Designing a minibinder against a HigA family antidote protein

The target is an addiction module antidote protein of the HigA family, from Enterobacterales, possibly a single domain of it: MDTIKREPTTVGEMLTEEFLKPLDMSQEFFGQKLGMSRKVINQICTDKRRLTFDEAVNMAILLNTDPDFWINVQAAHDRWQARQEINKRIDNGVQPLFKAAHI

The starting binder has 91 residues: MNFYIAAQKYGLIRGFRELSAGEQADQIKALRKTVDEQKAKYPNVTKEQVKSLATELVAKAKKLKANGEEPESLEDVKKYIREFFARKSKQ

Backbone model:
Amino acid sequence: MDTIKREPTTVGEMLTEEFLKPLDMSQEFFGQKLGMSRKVINQICTDKRRLTFDEAVNMAILLNTDPDFWINVQAAHDRWQARQEINKRIDNGVQPLFKAAHI
Amino acid sequence: MNFYIAAQKYGLIRGFRELSAGEQADQIKALRKTVDEQKAKYPNVTKEQVKSLATELVAKAKKLKANGEEPESLEDVKKYIREFFARKSKQ
């Protein structure tokens, strides 16, 4: 079992490396099936764009995954990234409004 | 056939369906990494030979299920992948 401390697989990695490449499916073709441009597919594959709800549902249908697979892959990476980002912003001066030890 | 379908639909990996989607994706990435490492180690194994890997893995999973046996662990599947490439490299 992998720990949450390692960076989880991204949506873009999973889509590219496990679906598009093994199925010999171009970004252009996949975009045509989803009604989205190749530019948008590339942004998803390179993790420059988040999936919307509708996109995640349509991907689950087209790629024959569980209905919530893509939403949850995205969420897993988001949770990991949030932990990294919180530490960064605290180090840069953002402070909590209250401390847990002062109840 | 990709590893996600093999695991989700055909029982390739023990306990896969009980994992979160993030954990599922991480296991699939690990299998893909194993295949990529084996392709680099055995460059003489052709793309056509590699195509039979998915068929063999699904057939094994179906046979285990038919016999009432537990699916293979992630590490067992990785081991099979390594043995597959070693065997094919000798053909």

The binder meets the site mainly with its first two helices. Binder Asn2, Phe3 and Tyr4 hydrogen-bond to target Glu18. Tyr4 also rests against target Phe19, Thr65 and Phe69, and both it and binder Gln8 bond to target Asp66. The binder's second helix runs past target Phe69, Asn72, Thr9 and Met14, with salt bridges to target Glu13 and Glu18.

All structures and outcomes here come from computation, and none has been measured. Each round mutates the current lead, meaning the best design so far, and is judged against it.

1. Q: What do Ala25→Leu and Arg32→Trp do to the predicted strength of the complex? A: They weaken it greatly, and the starting design remains the lead. Binder Ala25 sits against target Thr9, and binder Arg32 forms a salt bridge with target Glu18, but the variant has no reliable docked structure. Crowding at position 25 or the loss of a complementary charge at 32 could be responsible.

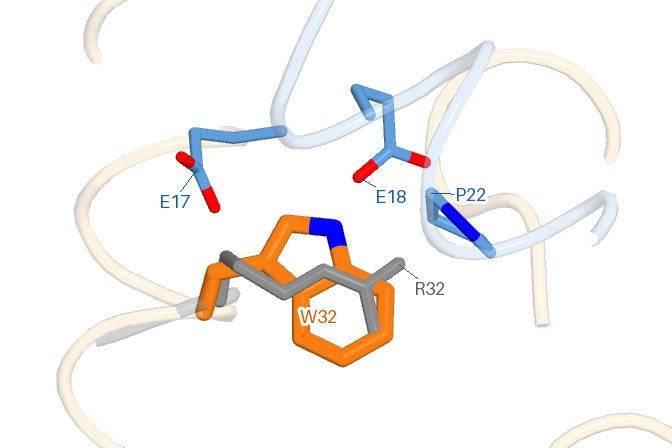
Arg32→Trp overlaid on the earlier pose near target Glu17, Glu18 and Pro22, with the old side chain gray, the new one orange and target residues blue. Only one of the repeated predictions is pictured each time, with dashes for its possible hydrogen bonds; the text goes by what most predictions agree on, which may be fewer bonds.

2. Q: What happens to predicted binding when the binder carries Ala30→Glu and Leu74→Phe? A: Binding probably improves, and the variant becomes the current lead. Neither position, in the binder's second and fourth helices respectively, touches the target steadily before or after. The contacts do not explain the gain, and neither mutation can be credited alone.

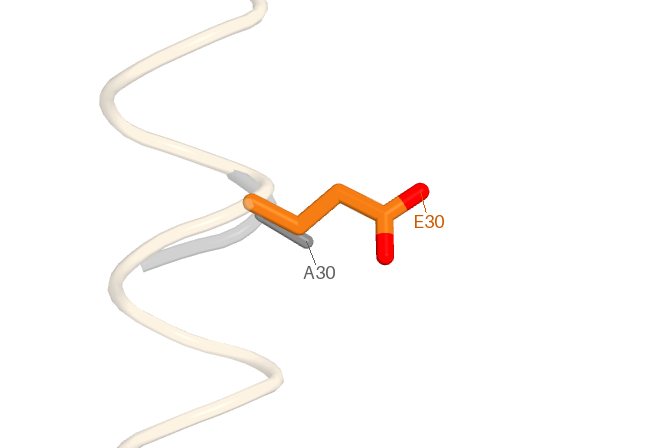
Ala30→Glu, with no target residue near enough to be drawn.

3. Q: Following Phe3→Val, Ala25→Pro and Ile28→Leu, how does the binder compare with the current lead? A: It is predicted to bind far worse and is dropped. In the lead, the backbone of binder Phe3 bonds to target Glu18, binder Ala25 meets target Thr9, and binder Ile28 lies against target Met14 and Glu18. The variant cannot be placed with confidence. Proline is a natural suspect because it disrupts helices, though it is not tested alone.

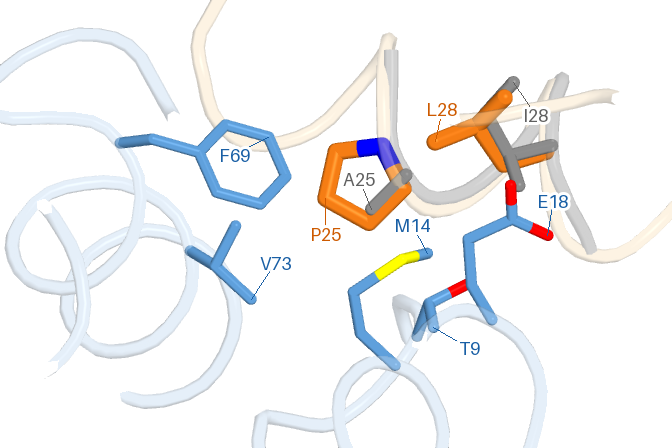
Ala25→Pro and Ile28→Leu overlaid on the earlier pose, beside target Thr9, Met14 and Glu18.

4. Q: How would predicted binding shift if the binder took on Met1→Leu, Ile5→Phe and Gly22→Asn? A: It would likely weaken sharply, so the lead stands. Binder Leu1 newly grazes target Pro22, Phe5 keeps isoleucine's contact with target Asn64, and Asn22 presses on target Ala76, which glycine only brushed. Meanwhile binder Asn2 and Phe3 lose their hydrogen bonds to target Glu18, which may outweigh the added packing.

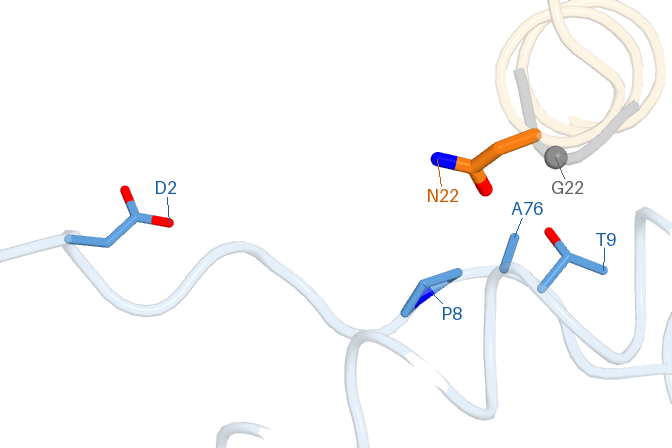
Gly22→Asn with target Pro8, Thr9 and Ala76.

5. Q: Does Asn2→Leu make this a better binder in the prediction? A: Yes, and it becomes the current lead. In the binder's opening loop, Asn2 touches target Glu18 and bonds to its backbone. Leucine gives up that bond but nestles against target Glu18, Phe19, Pro22 and Leu23, while binder Tyr4 gains packing on target Glu18. Covering this largely hydrophobic patch appears to be worth more than one polar bond.

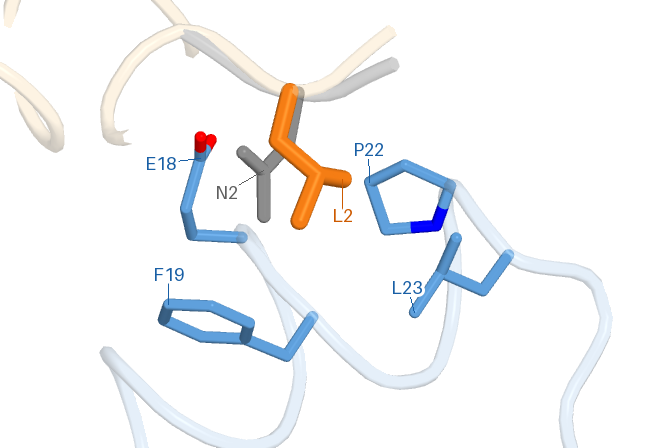
Asn2→Leu with target Glu18, Phe19, Pro22 and Leu23.

6. Q: What do Gly22→Ser and Leu64→Ala do to the predicted strength of the complex? A: Nothing notable, and neither is kept. Binder Ser22 skims target Pro8 as well as the Ala76 that glycine brushed, while binder position 64, in the third helix, makes no steady target contact either way. A small side chain seems acceptable at 22.

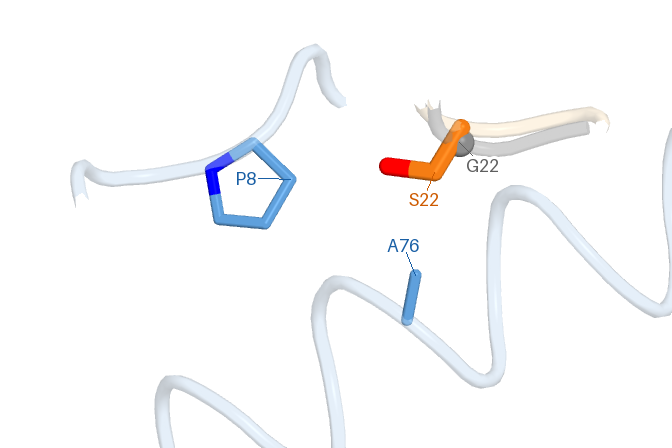
Gly22→Ser with target Pro8 and Ala76.

7. Q: What happens to predicted binding when the binder carries Leu2→Asn and Ile5→Pro? A: Binding probably deteriorates severely, and the lead is unchanged. Binder Asn2 trades leucine's broad packing for a bond to the backbone of target Glu18, and Pro5 loses isoleucine's light touch on target Leu63 and Asn64. Binder Phe3 and Tyr4 also lose their backbone bonds to target Glu18, perhaps because proline reshapes the start of the first helix.

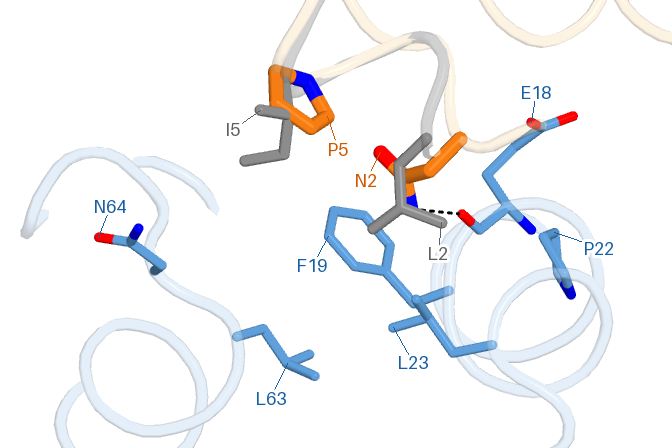
Leu2→Asn and Ile5→Pro with target Glu18, Phe19, Pro22, Leu23, Leu63 and Asn64.

8. Q: Following Leu2→Lys and Gly22→Glu, how does the binder compare with the current lead? A: It is predicted to bind much worse and is set aside. Of leucine's partners, binder Lys2 retains only target Leu23. Binder Glu22 now leans on target Pro8 and Ala76, and binder Arg32 switches its salt bridge from target Glu18 to Glu13. Both mutations put charge against nonpolar surface, so either could be costly.

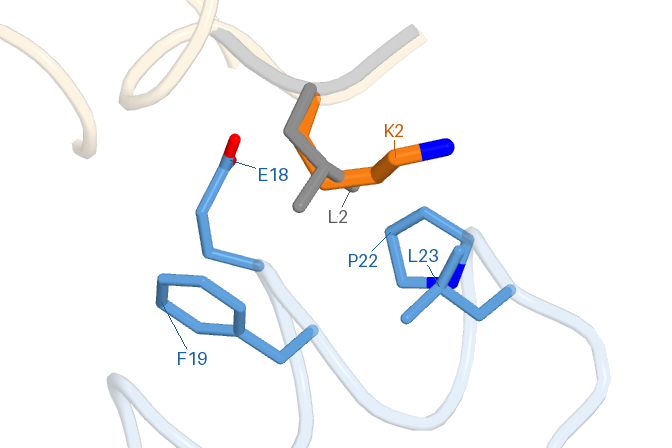
Leu2→Lys with target Glu18, Phe19, Pro22 and Leu23.

9. Q: How would predicted binding shift if the binder took on Ala21→Gly and Arg32→Lys? A: It would likely weaken, so the lead stays. Binder Ala21 packs against target Phe69 and Asn72, whereas glycine only grazes these and Val73. Binder Lys32 keeps the salt bridge to target Glu18 but exchanges arginine's contact with target Pro22 for packing and a bond to the backbone of Glu17. Binder Leu2 also leaves target Phe19. Thinner nonpolar packing is a plausible cause.

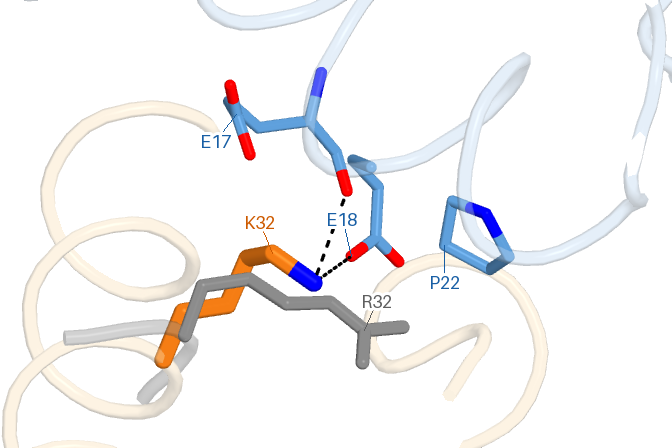
Arg32→Lys with target Glu17, Glu18 and Pro22.

10. Q: Does Ala86→Glu make this a better binder in the prediction? A: No, it is about the same and is not carried forward. This position in the binder's fourth helix has no lasting target contact with either side chain, which fits the lack of effect.

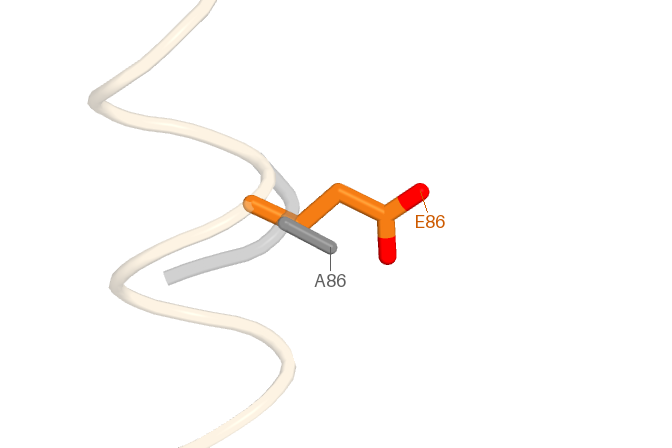
Ala86→Glu, with no target residue close enough to show.

11. Q: What do Leu2→Phe, Gln8→Asp and Ala21→Val do to the predicted strength of the complex? A: They weaken it greatly and are discarded. Binder Phe2 keeps only target Pro22 from leucine's patch, Asp8 loses glutamine's bond to target Asp66, and Val21 adds target Val73 to alanine's contacts. The binder shifts, gaining salt bridges to target Arg6 while its Tyr4 loses target Thr65 and Asp66. Repulsion between the two aspartates may contribute, but the three effects cannot be separated.

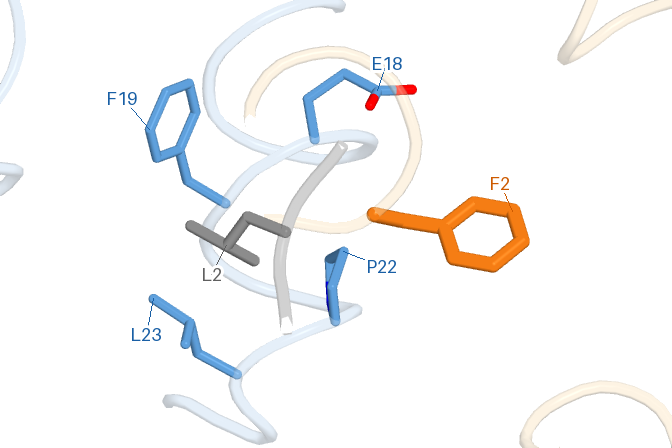
Leu2→Phe with target Glu18, Phe19, Pro22 and Leu23.

12. Q: What happens to predicted binding when the binder carries Tyr4→His? A: Binding probably deteriorates a great deal, and tyrosine stays. Histidine keeps the backbone bond to target Glu18 and the packing on target Glu18, Phe19 and Phe69, and adds target Met14. However, it loses target Thr65 and the bond to the backbone of target Asp66. The site seems to need tyrosine's longer reach and its hydroxyl.

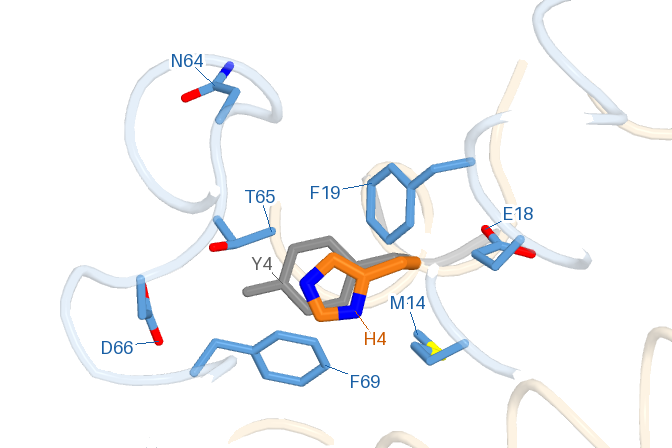
Tyr4→His with target Met14, Glu18, Phe19, Thr65, Asp66 and Phe69.

13. Q: Following Leu2→Tyr, how does the binder compare with the current lead? A: It is predicted to bind worse, so leucine remains. Binder Tyr2 rests only on target Pro22, abandoning Glu18, Phe19 and Leu23, and a new salt bridge from binder Lys51 to target Asp24 does not compensate. Phenylalanine showed the same narrowing in round 11, suggesting that a flat ring fits this patch less well than a branched aliphatic side chain.

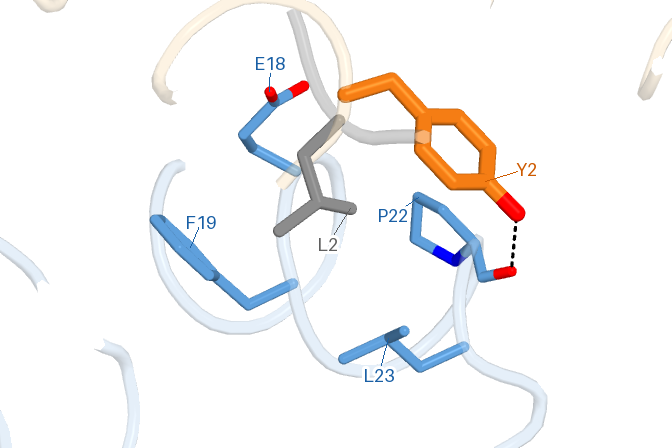
Leu2→Tyr with target Glu18, Phe19, Pro22 and Leu23.

14. Q: How would predicted binding shift if the binder took on Leu2→Asn and Glu18→Lys? A: It would likely weaken, and neither mutation is kept. The binder's own position 18, in a loop, makes no steady target contact before or after. Binder Asn2 regains the bond to the backbone of target Glu18 but leaves target Phe19, Pro22 and Leu23. Reversing round 5 probably explains the loss, and the steeper fall in round 7 hints that Pro5 carries a cost of its own.

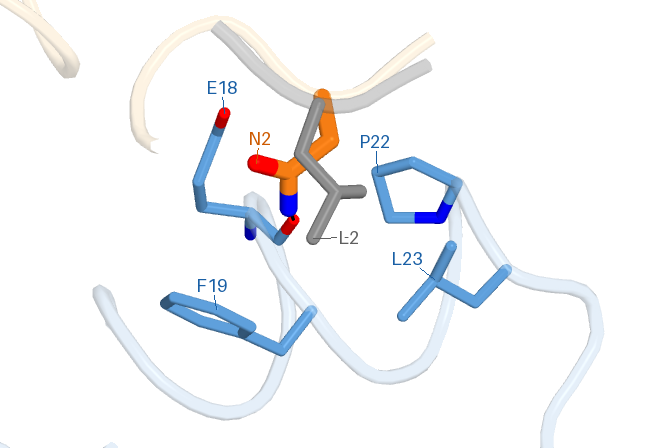
Leu2→Asn with target Glu18, Phe19, Pro22 and Leu23.

15. Q: Do Phe3→Leu, Lys9→Arg and Lys60→Glu make this a better binder in the prediction? A: Yes, and all three pass into the current lead. Binder Leu3 preserves the backbone bond to target Glu18, and binder position 60 stays out of contact. Where binder Lys9 only brushes target Asn64, arginine bonds to that residue's backbone and forms a salt bridge with target Asp66. Its guanidinium group suits such paired partners, but no round isolates its contribution.

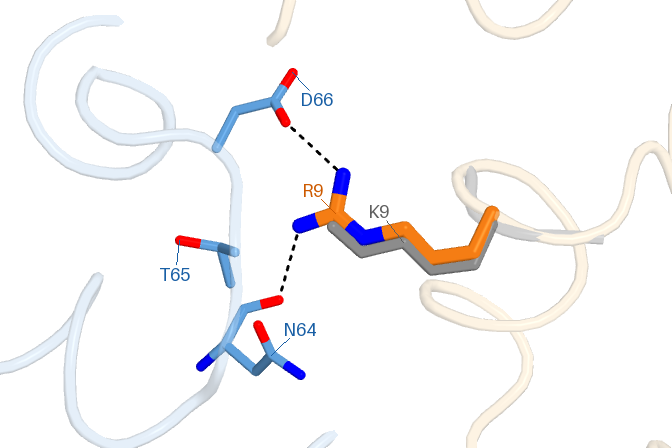
Lys9→Arg with target Asn64, Thr65 and Asp66.

16. Q: What do Leu3→Met and Tyr4→Lys do to the predicted strength of the complex? A: They weaken it drastically, and the lead holds. No dependable binding arrangement emerges. In the lead, both binder residues bond to target Glu18 through their backbones, but Tyr4 also covers target Phe19, Thr65 and Phe69 and bonds to target Asp66. Given round 12, losing tyrosine is the likelier cause.

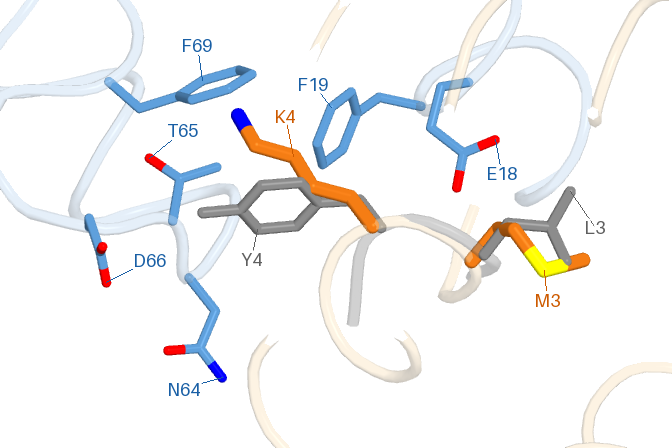
Tyr4→Lys and Leu3→Met overlaid on the earlier pose, near target Glu18, Phe19, Thr65, Asp66 and Phe69.

17. Q: What happens to predicted binding when the binder carries Gln8→Glu, Arg9→Gln and Ala21→Lys? A: Binding probably deteriorates severely, and all three are dropped. The variant's position is too uncertain to read contacts from. In the lead, binder Gln8 and Arg9 both engage target Asp66, so the mutations put a negative charge beside it and remove a positive one. Lysine may also crowd the space that binder Ala21 fills against target Phe69 and Asn72.

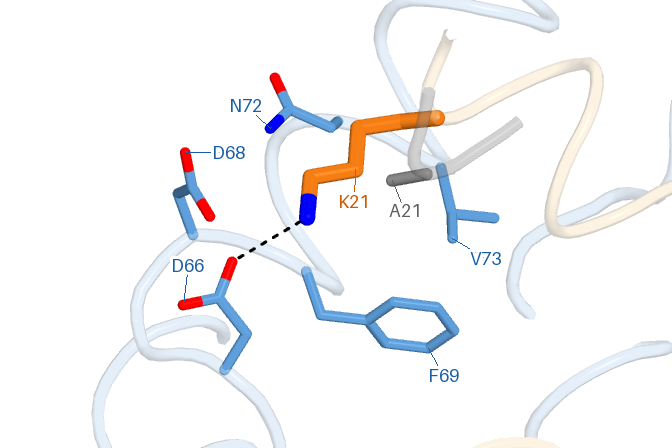
Ala21→Lys with target Phe69, Asn72 and Val73.

18. Q: Following Lys29→Thr, how does the binder compare with the current lead? A: It is predicted to bind comparably, and lysine is retained. Binder Lys29 touches target Thr9 and forms a salt bridge with target Glu13. Threonine loses the bridge but hydrogen-bonds to target Thr9 and packs against target Thr9, Glu13 and Met14, while binder Ala25 gains a backbone bond to target Thr9 and contact with target Val73. The exchange appears roughly even.

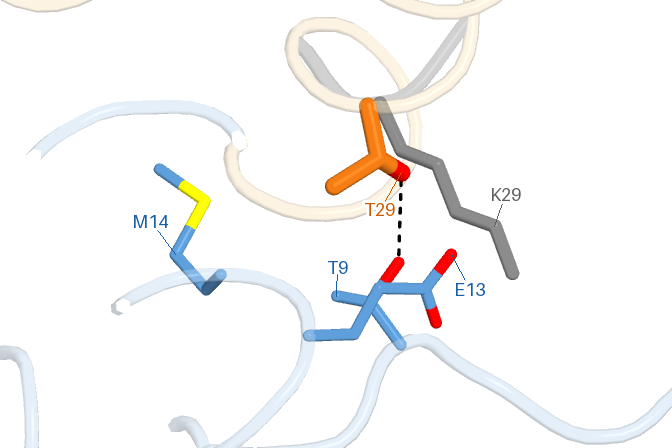
Lys29→Thr with target Thr9, Glu13 and Met14.

19. Q: How would predicted binding shift if the binder took on Ala25→Val? A: It would likely weaken sharply, so alanine stays. Valine adds target Met14 and Phe69 to alanine's contact with target Thr9, yet binder Leu3 and Tyr4 lose their backbone bonds to target Glu18, and binder Leu2 loses its packing there. The extra bulk may lever the first helix out of position. Leucine and proline at 25 also feature in poorly predicted variants.

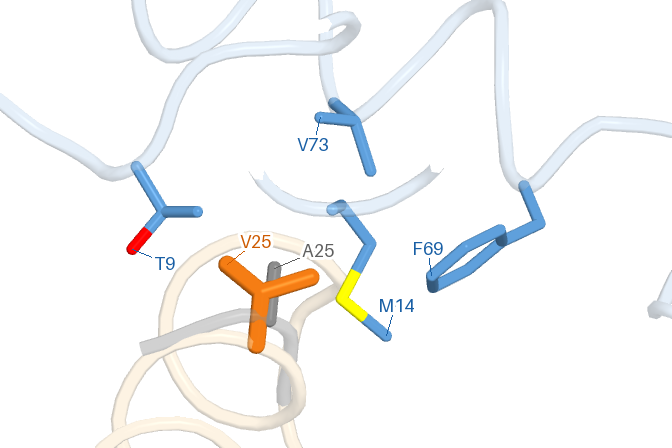
Ala25→Val with target Thr9, Met14, Phe69 and Val73.

The best design overall is the lead from round 15. It carries Asn2→Leu, Phe3→Leu, Lys9→Arg, Ala30→Glu, Lys60→Glu and Leu74→Phe, has a confidently modelled interface, and is predicted to bind far better than the starting binder.

Its sequence is: MLLYIAAQRYGLIRGFRELSAGEQADQIKELRKTVDEQKAKYPNVTKEQVKSLATELVAEAKKLKANGEEPESFEDVKKYIREFFARKSKQ

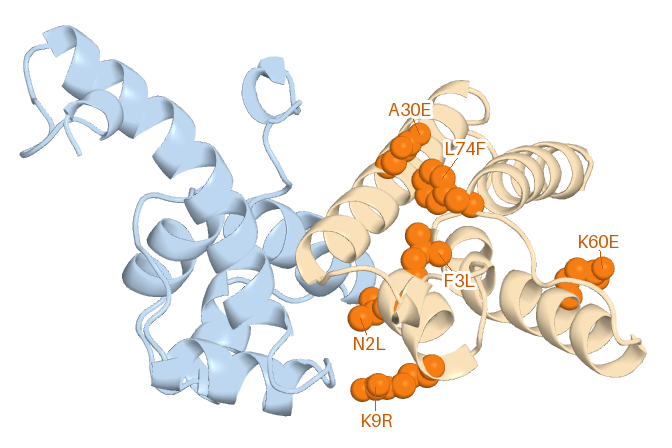
The final complex, with the target pale blue, the binder pale orange and side chains that differ from the start as orange spheres.

The predictions favor a binder that holds the start of its first helix firmly against this target. Binder position 2 does best with leucine on the patch of target Phe19, Pro22 and Leu23, while variants with aromatic, polar or charged residues there fare worse. Position 4 favors tyrosine, packed against target Phe19 and Phe69 and bonded to the backbone of target Asp66. The backbone bonds from binder positions 3 and 4 to target Glu18 are worth protecting, since one or both vanish in several large predicted losses. Target Asp66 appears to want hydrogen-bond donors and positive charge, supplied by binder Gln8 and Arg9.

Along the binder's second helix, the predictions favor alanine at 25 and, less certainly, at 21, with glycine or serine at 22. Binder Asp26 bonds to target Thr9, Ile28 covers target Met14, and Arg32 pairs with target Glu18, though none is tested alone. Position 29 accepts lysine or threonine. Binder Asp36 remains near the like-charged target Glu17, at an untested cost. The main things to avoid are extra bulk at 25 and the loss of Tyr4 or Leu2, and, on evidence from combined mutations only, acidic residues at 8 and proline within either contacting helix.